An aspartate set in a loop, beside strands bearing leucines and arginines, marks this site on a DUF4194 domain-containing protein from Pseudomonadota. The binder is a nanobody, numbered sequentially along its chain. Binding verdicts rest on predicted interfaces, so structures and outcomes alike are computed, not measured.

Target: MTLNETLHAQLSLHALSLERFREIVARLFAVGIVMREEDGVEQRLYDDARRIEACLGDYFQLGGFRLEHNLKGEFFRLYAPGAEVPGLPEDGLEPVPGLRARLSPDFVAAALALRFQYQQGLAEGGSRLTDSGEVLTRFEELSATLQTQLKRALPPTSVERQRLLNELKRHRLIRLAANFSMDDEDALLAIRPTILGIISDDMLEAALESEPLAVGSEAAADEEQGDLQGTLDEMPEDALEDSLEAAHKEGSIE

Starting nanobody: QVQLQESGGGLVQPGGSLRLSCAASGSIFGFSLVGWYRQAPGKQREQVATILRTGRTYYADSVKGRFTISRDNAKNTVYLQMNSLKPEDTAVYYCNAVDLSRGGQIYESWGQGTQVTVSS

Predicted complex (target, then binder):
Amino acid sequence: MTLNETLHAQLSLHALSLERFREIVARLFAVGIVMREEDGVEQRLYDDARRIEACLGDYFQLGGFRLEHNLKGEFFRLYAPGAEVPGLPEDGLEPVPGLRARLSPDFVAAALALRFQYQQGLAEGGSRLTDSGEVLTRFEELSATLQTQLKRALPPTSVERQRLLNELKRHRLIRLAANFSMDDEDALLAIRPTILGIISDDMLEAALESEPLAVGSEAAADEEQGDLQGTLDEMPEDALEDSLEAAHKEGSIE
Amino acid sequence: QVQLQESGGGLVQPGGSLRLSCAASGSIFGFSLVGWYRQAPGKQREQVATILRTGRTYYADSVKGRFTISRDNAKNTVYLQMNSLKPEDTAVYYCNAVDLSRGGQIYESWGQGTQVTVSS
């Protein structure tokens, strides 16, 4: 029996088409995450993916990927070969050039600042913590945390800042207000618990202990199997930053 | 979106009490956080009290033990009972509601504010 015949039999047991399976796989390769509460499309993809979780896991494992399911958060996250996964041992594989999305230095710094604020939100008795595990913060506080904790500023132009925020949203790390404006110091952000799947306590501690990164090179932090190359996104390796970007994580994906 | 209207502010002597109300134009039951902020002249707006959908509450240290937040979902109203009022409680009090239930975006609503003045 071929792999395709086995897959078809499994999909038929769960009343799922090969087309739906391809749609789930494509989303995970392109974005790195399928999250039920993101929108109606992701809700349907998540519910279907859950029914065939073992089949999806086996499929990705053949390629050296790891598919992780967070039941409480109702999301699946895909990790590329050689990626550092919070809470799991190393897979013993080499990172594949071009599969890990290259995370810009600005993205890495912002993610670390958000991870730090998330930890503070947990520690503060839950004043900003929602029932769904998100931490509310203001855009001004992100800027302040970058400066005080990481000795960095947000990108200098509004275009670059918006691109940064869009990338953070694409990775399901934040929500923005529907009428968000960077000129509004009260602009509300929500930091999503998915950030724990990218930046562990150990990674945060290491980043806070190290010297601020010299950024200005594309030395980065990593980009795809064949067809994943097409829609990049961004992004390489470096000392600390490889581990931070691996969640790509997103598995390139991003 | 949901419109919020505060009421119940006014002038009160130190040690007195006031009860603020925040009436919503629609259901606030599903909102992730509903609560009260205040802003004194020349100062930043600060969080005073919050109540979650589950009933969990938060209070700023400066009001803990003196203020109580509650809500009535049938009336779409949130209350702030303020006891043992002090001059430093003088501010405009704003109702705030945050809805995270609609996709990947946040919907936040603010009331227009109600003045509370505590003076002898």

Initially, the binder's CDR2 meets the target loop around Asp131, while CDR3 lies against strands carrying target Leu136, Arg138, Arg175 and Leu188.

L52F, in CDR2, is predicted to improve affinity over the starting design. Leucine rests against target Asp131, whereas phenylalanine lightly brushes the loop from Gly126 to Asp131. Binder Arg56 gains a salt bridge to Asp131, which may explain the benefit, although binder Leu33 loses target Thr130. This mutant becomes the running best.

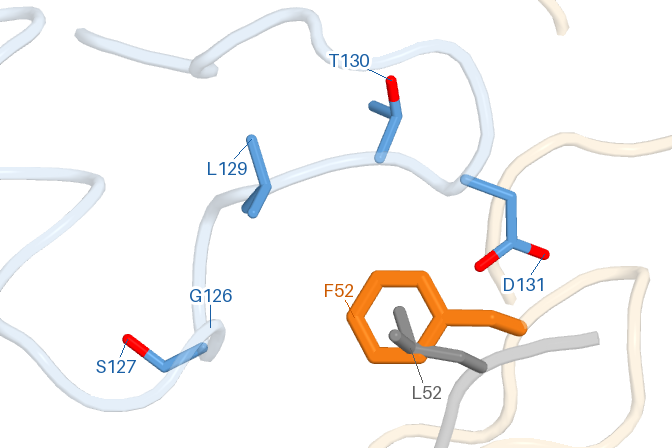
L52F beside target Gly126, Ser127 and Leu129 to Asp131, with the old side chain gray, the new one orange and target residues blue. Only one of the repeated predictions is pictured each time, with dashes for its possible hydrogen bonds; the text counts only contacts that most of the models share.

If F52Y, L100Q and Y107H are introduced together, binding is expected to weaken. Tyr52 hydrogen-bonds to the backbone of target Gly126 and Ser127. In CDR3, Gln100 trades packing on target Arg175 for a hydrogen bond to Glu134, and His107 keeps target Ala178. The new polar contacts may not repay the cost of shedding water, but no single substitution can be blamed. All are discarded.

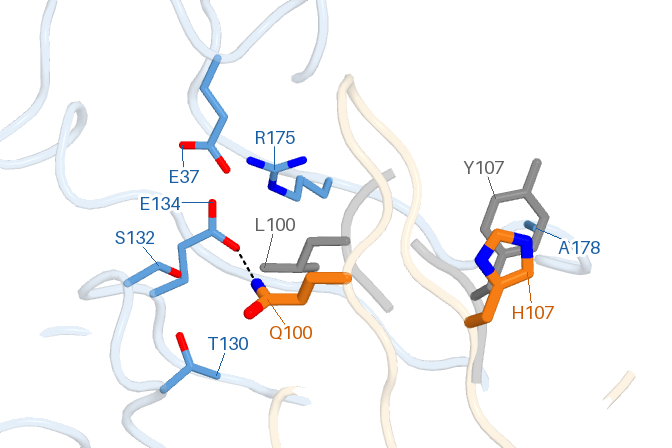
L100Q and Y107H with target Thr130, Glu134, Arg175 and Ala178.

R53K, in CDR2, yields a modelled binder equivalent to the running best. Both positive side chains only graze target Asp131, so little appears to be at stake. Arginine stays.

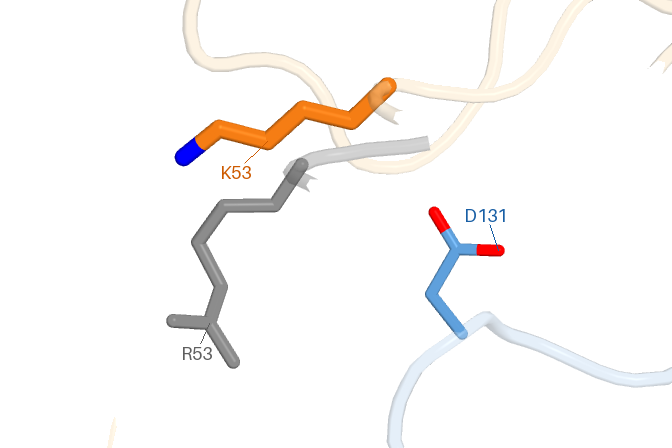
R53K near target Asp131.

G103A, in CDR3, leaves predicted binding essentially unmoved. Alanine skims target Glu37 and Glu38, where glycine skims only Glu38. Binder Gly104 loses a backbone hydrogen bond to Glu38 and binder Leu33 loses target Leu136, at no evident net cost. The substitution is not kept.

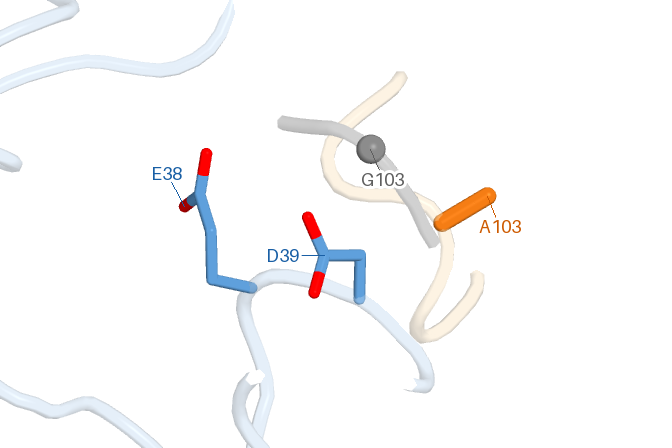
G103A near target Glu38 and Asp39.

The mutant combining Y58F and S101N is computed to bind about as well as the running best. In CDR2, either ring at position 58 lies against target Ser127, suggesting that the hydroxyl is dispensable. Neither residue at CDR3 position 101 makes steady contact. The running best stands.

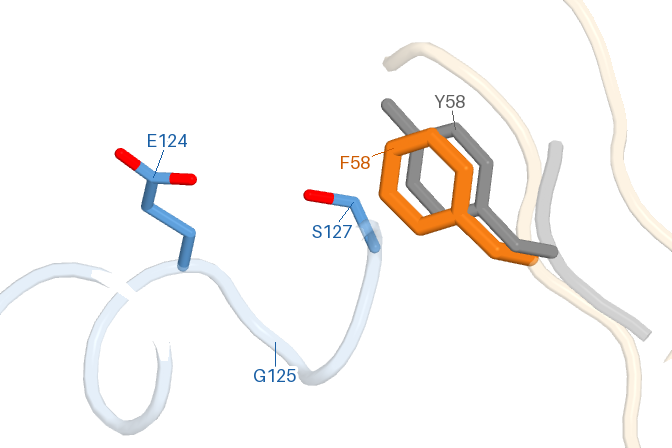
Y58F with target Glu124, Gly125 and Ser127.

With T57L and I106L, predicted affinity improves. CDR2 position 57 has no lasting target contact before or after. In CDR3, Leu106 retains isoleucine's packing on target Arg175, Leu176, Leu188 and Leu189 and its backbone hydrogen bonds with Leu176 and Ala178, and adds Ala177 and Ala190. Binder Phe52 also settles against target Ser127. Leucine plausibly fits this largely hydrophobic patch better, though neither substitution is tested alone. Both are carried forward.

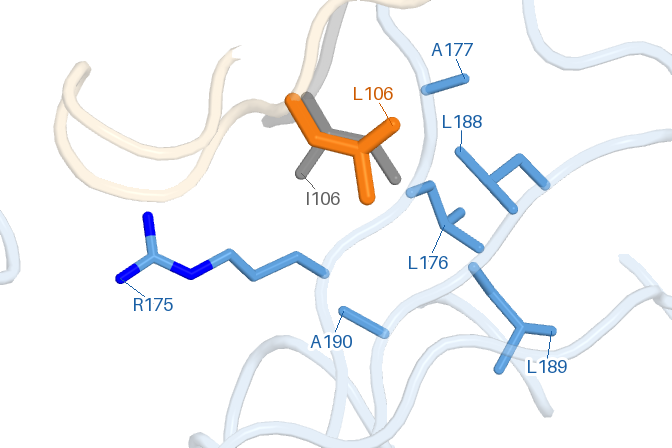
I106L among target Arg175 to Ala177 and Leu188 to Ala190.

Introducing F52H and Q105I is expected to weaken binding greatly. His52 gives up packing on target Ser127 and Thr130, instead touching Asp131 and hydrogen-bonding to the Leu129 backbone. Binder Arg53 gains a salt bridge to Asp131, but it and binder Thr54 lose their hydrogen bonds there. In CDR3, Ile105 scarcely reaches target Ala178, against which glutamine rests. Either disturbance could be responsible, and both substitutions are dropped.

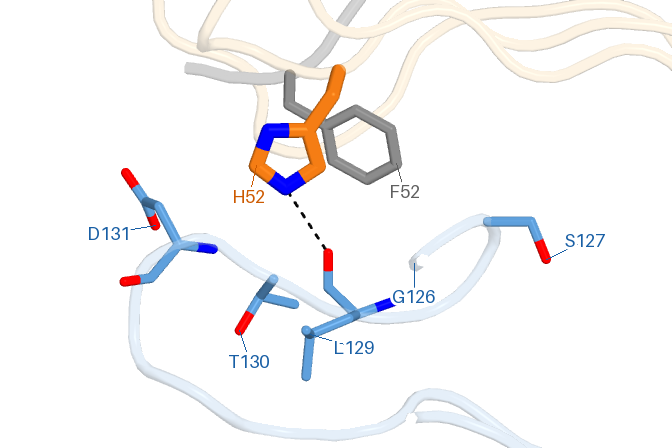
F52H with target Gly126, Ser127 and Leu129 to Asp131.

R56P, R102Y and Q105S together yield a far looser predicted binder, with no reliable pose from which to read new contacts. In the running best, Arg56 bonds to target Asp131 and the backbone of Gly126 and Leu129, Arg102 grazes target Arg175, and Gln105 rests on target Ala178. Proline cannot supply those Arg56 bonds, making it a plausible but unproven cause. None is retained.

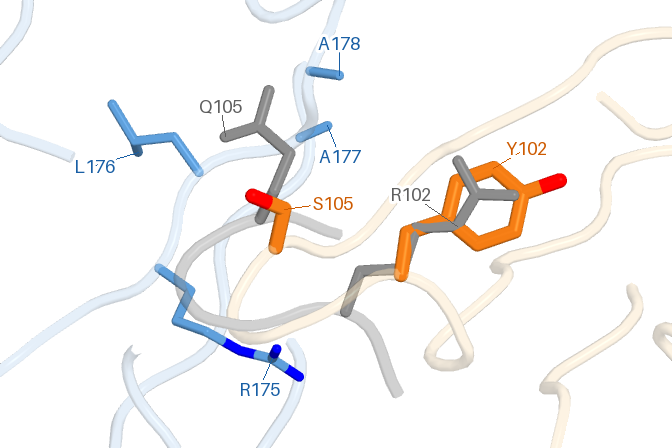
R102Y and Q105S beside target Arg175 to Ala178.

V98I, in CDR3, pushes computed binding downward. Both side chains press on target Leu136 and Leu188, so the contacts do not explain the decline, although the extra carbon may crowd the space. Valine stays.

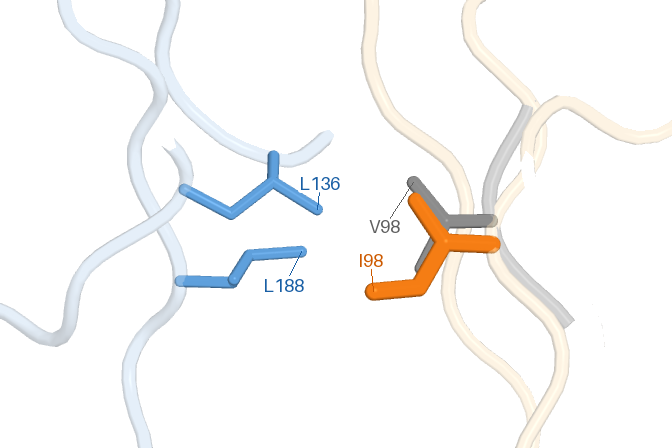
V98I against target Leu136 and Leu188.

The mutant carrying R56G, Q105D and E108R is predicted to bind far worse than the running best, and cannot be placed confidently. It removes the Arg56 side chain, shortens the residue resting on target Ala178, and reverses the charge of CDR3 Glu108, the salt-bridge partner of target Arg138. Forfeiting both salt bridges probably matters, but the effects cannot be separated. All are discarded.

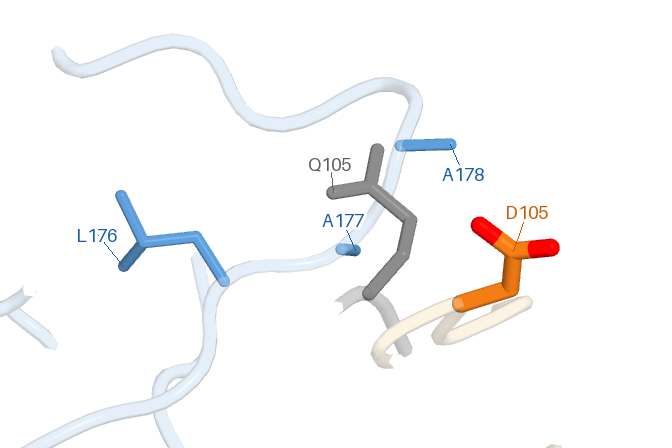
Q105D beside target Leu176, Ala177 and Ala178.

With G104N, in CDR3, modelled affinity is roughly retained. Glycine lightly touches target Glu37, Glu38 and Arg175. Asparagine hydrogen-bonds to Glu38, and the backbone of binder Gly103 gains a bond to Arg175. These bonds may merely replace ones made with water. Glycine stays.

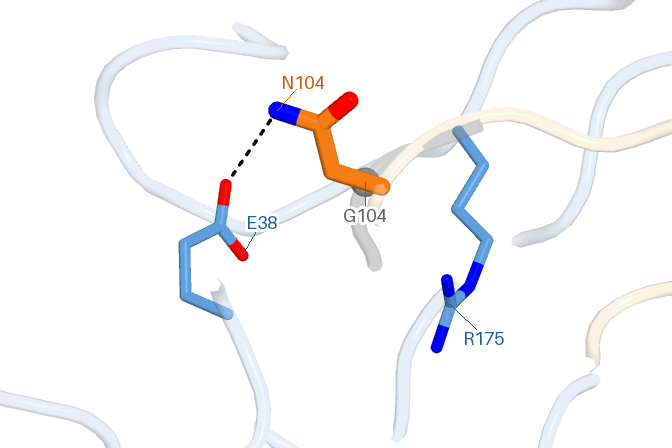
G104N with target Glu38 and Arg175.

If S32I, T54G and Q105E are introduced, binding is expected to improve. In CDR1, Ile32 packs against target Thr130, where serine has no steady contact. Gly54 keeps threonine's backbone hydrogen bond to target Asp131 but loses the side-chain contacts, and Glu105 still rests on target Ala178. Binder Phe52 shifts from target Ser127 to Leu129, while binder Arg53 and Val98 lose their Asp131 backbone bond and Leu136 packing, respectively. The added hydrophobic contact may help, but credit belongs to the set, which becomes the running best.

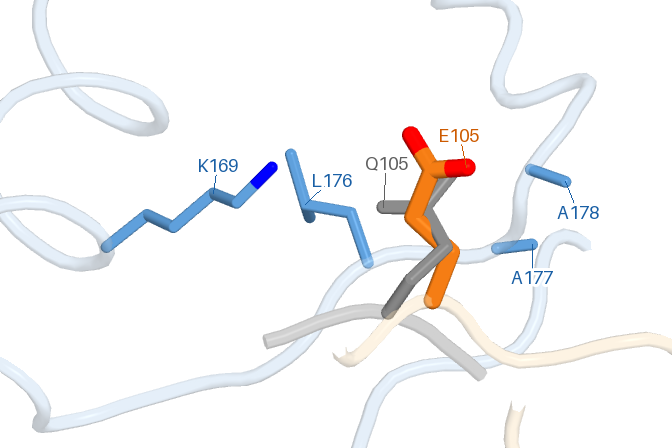
Q105E with target Lys169 and Leu176 to Ala178.

L33F, Y58K and L100I together yield a much looser predicted binder, lacking a dependable pose. Beforehand, CDR1 Leu33 brushes target Leu136, Tyr58 lies on target Ser127, and Leu100 lies on target Arg175. Added bulk, a lost ring or altered branching could each spoil the fit. None is kept.

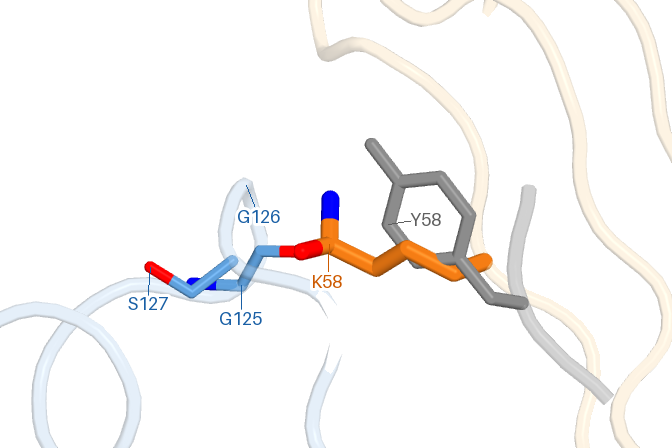
Y58K beside target Gly125, Gly126 and Ser127.

L106E pushes predicted binding sharply downward, leaving no trustworthy pose. Leucine nestles among target Arg175, Leu176, Leu188, Leu189 and Ala190. Burying a carboxylate there is probably too costly, even with an arginine nearby. Leucine stays.

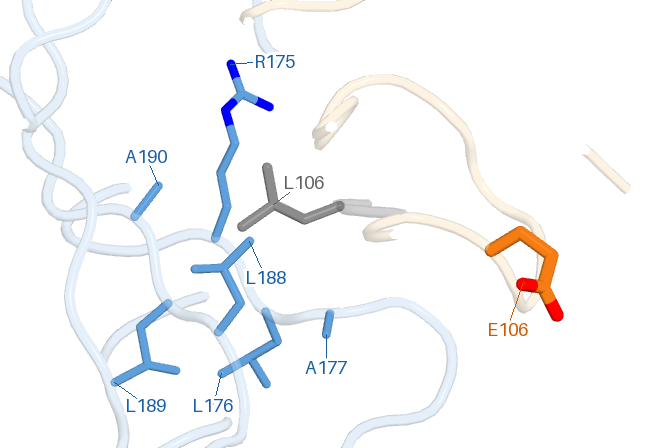
L106E laid onto the earlier design's pose, among target Arg175 to Ala177 and Leu188 to Ala190.

The G54A mutant is computed to bind about as well as the running best. Its backbone hydrogen bond to target Asp131 persists, and binder Arg53 regains one. The contact at position 54 apparently tolerates either small residue. Glycine stays.

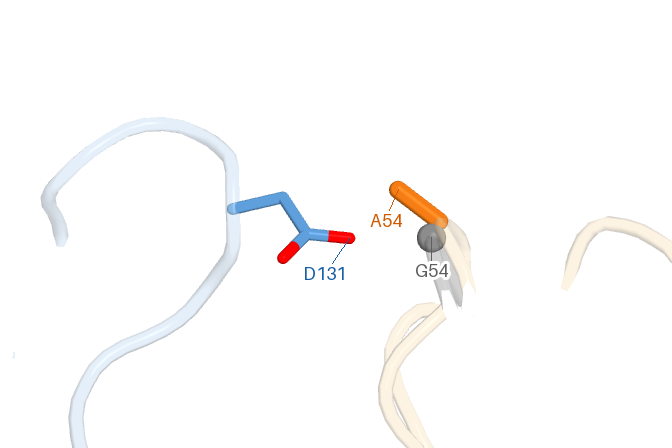
G54A beside target Asp131.

The best design overall carries S32I, L52F, T54G, T57L, Q105E and I106L. It is predicted to bind far better than the starting nanobody, with a confidently modelled interface.

Final nanobody: QVQLQESGGGLVQPGGSLRLSCAASGSIFGFILVGWYRQAPGKQREQVATIFRGGRLYYADSVKGRFTISRDNAKNTVYLQMNSLKPEDTAVYYCNAVDLSRGGELYESWGQGTQVTVSS

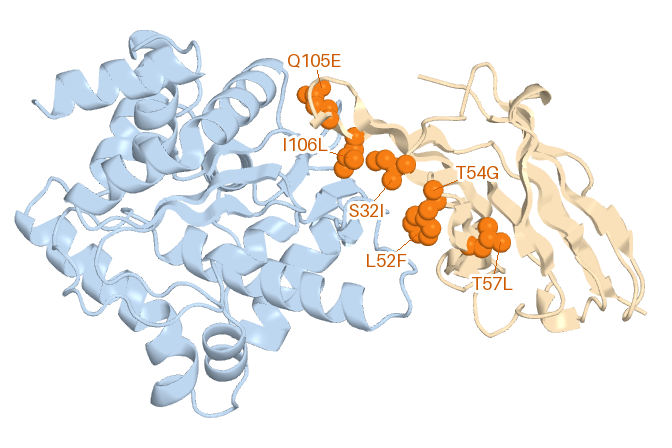
The final complex, with the target pale blue, the binder pale orange and side chains differing from the start as orange spheres.

Against this target, the predictions favor a hydrophobic side chain at binder position 106, with leucine filling the patch around target Leu176 and Leu188 while its backbone pairs with Leu176 and Ala178. Valine is preferred to isoleucine at 98. Along the target loop, the favored design places phenylalanine at 52, isoleucine at 32 and an aromatic ring at 58, with a small residue at 54 bonding through its backbone. Binder Arg56 and Glu108 complement target Asp131 and Arg138, while Leu100 and Glu105 rest on target Arg175 and Ala178.

The clearest thing to avoid is an acidic side chain at 106. Replacing Arg56, reversing the charge at 108 and putting polar rings at 52 also look unfavorable, although these appear only in combined mutants. Extra hydrogen bonds at the periphery bring no clear predicted gain.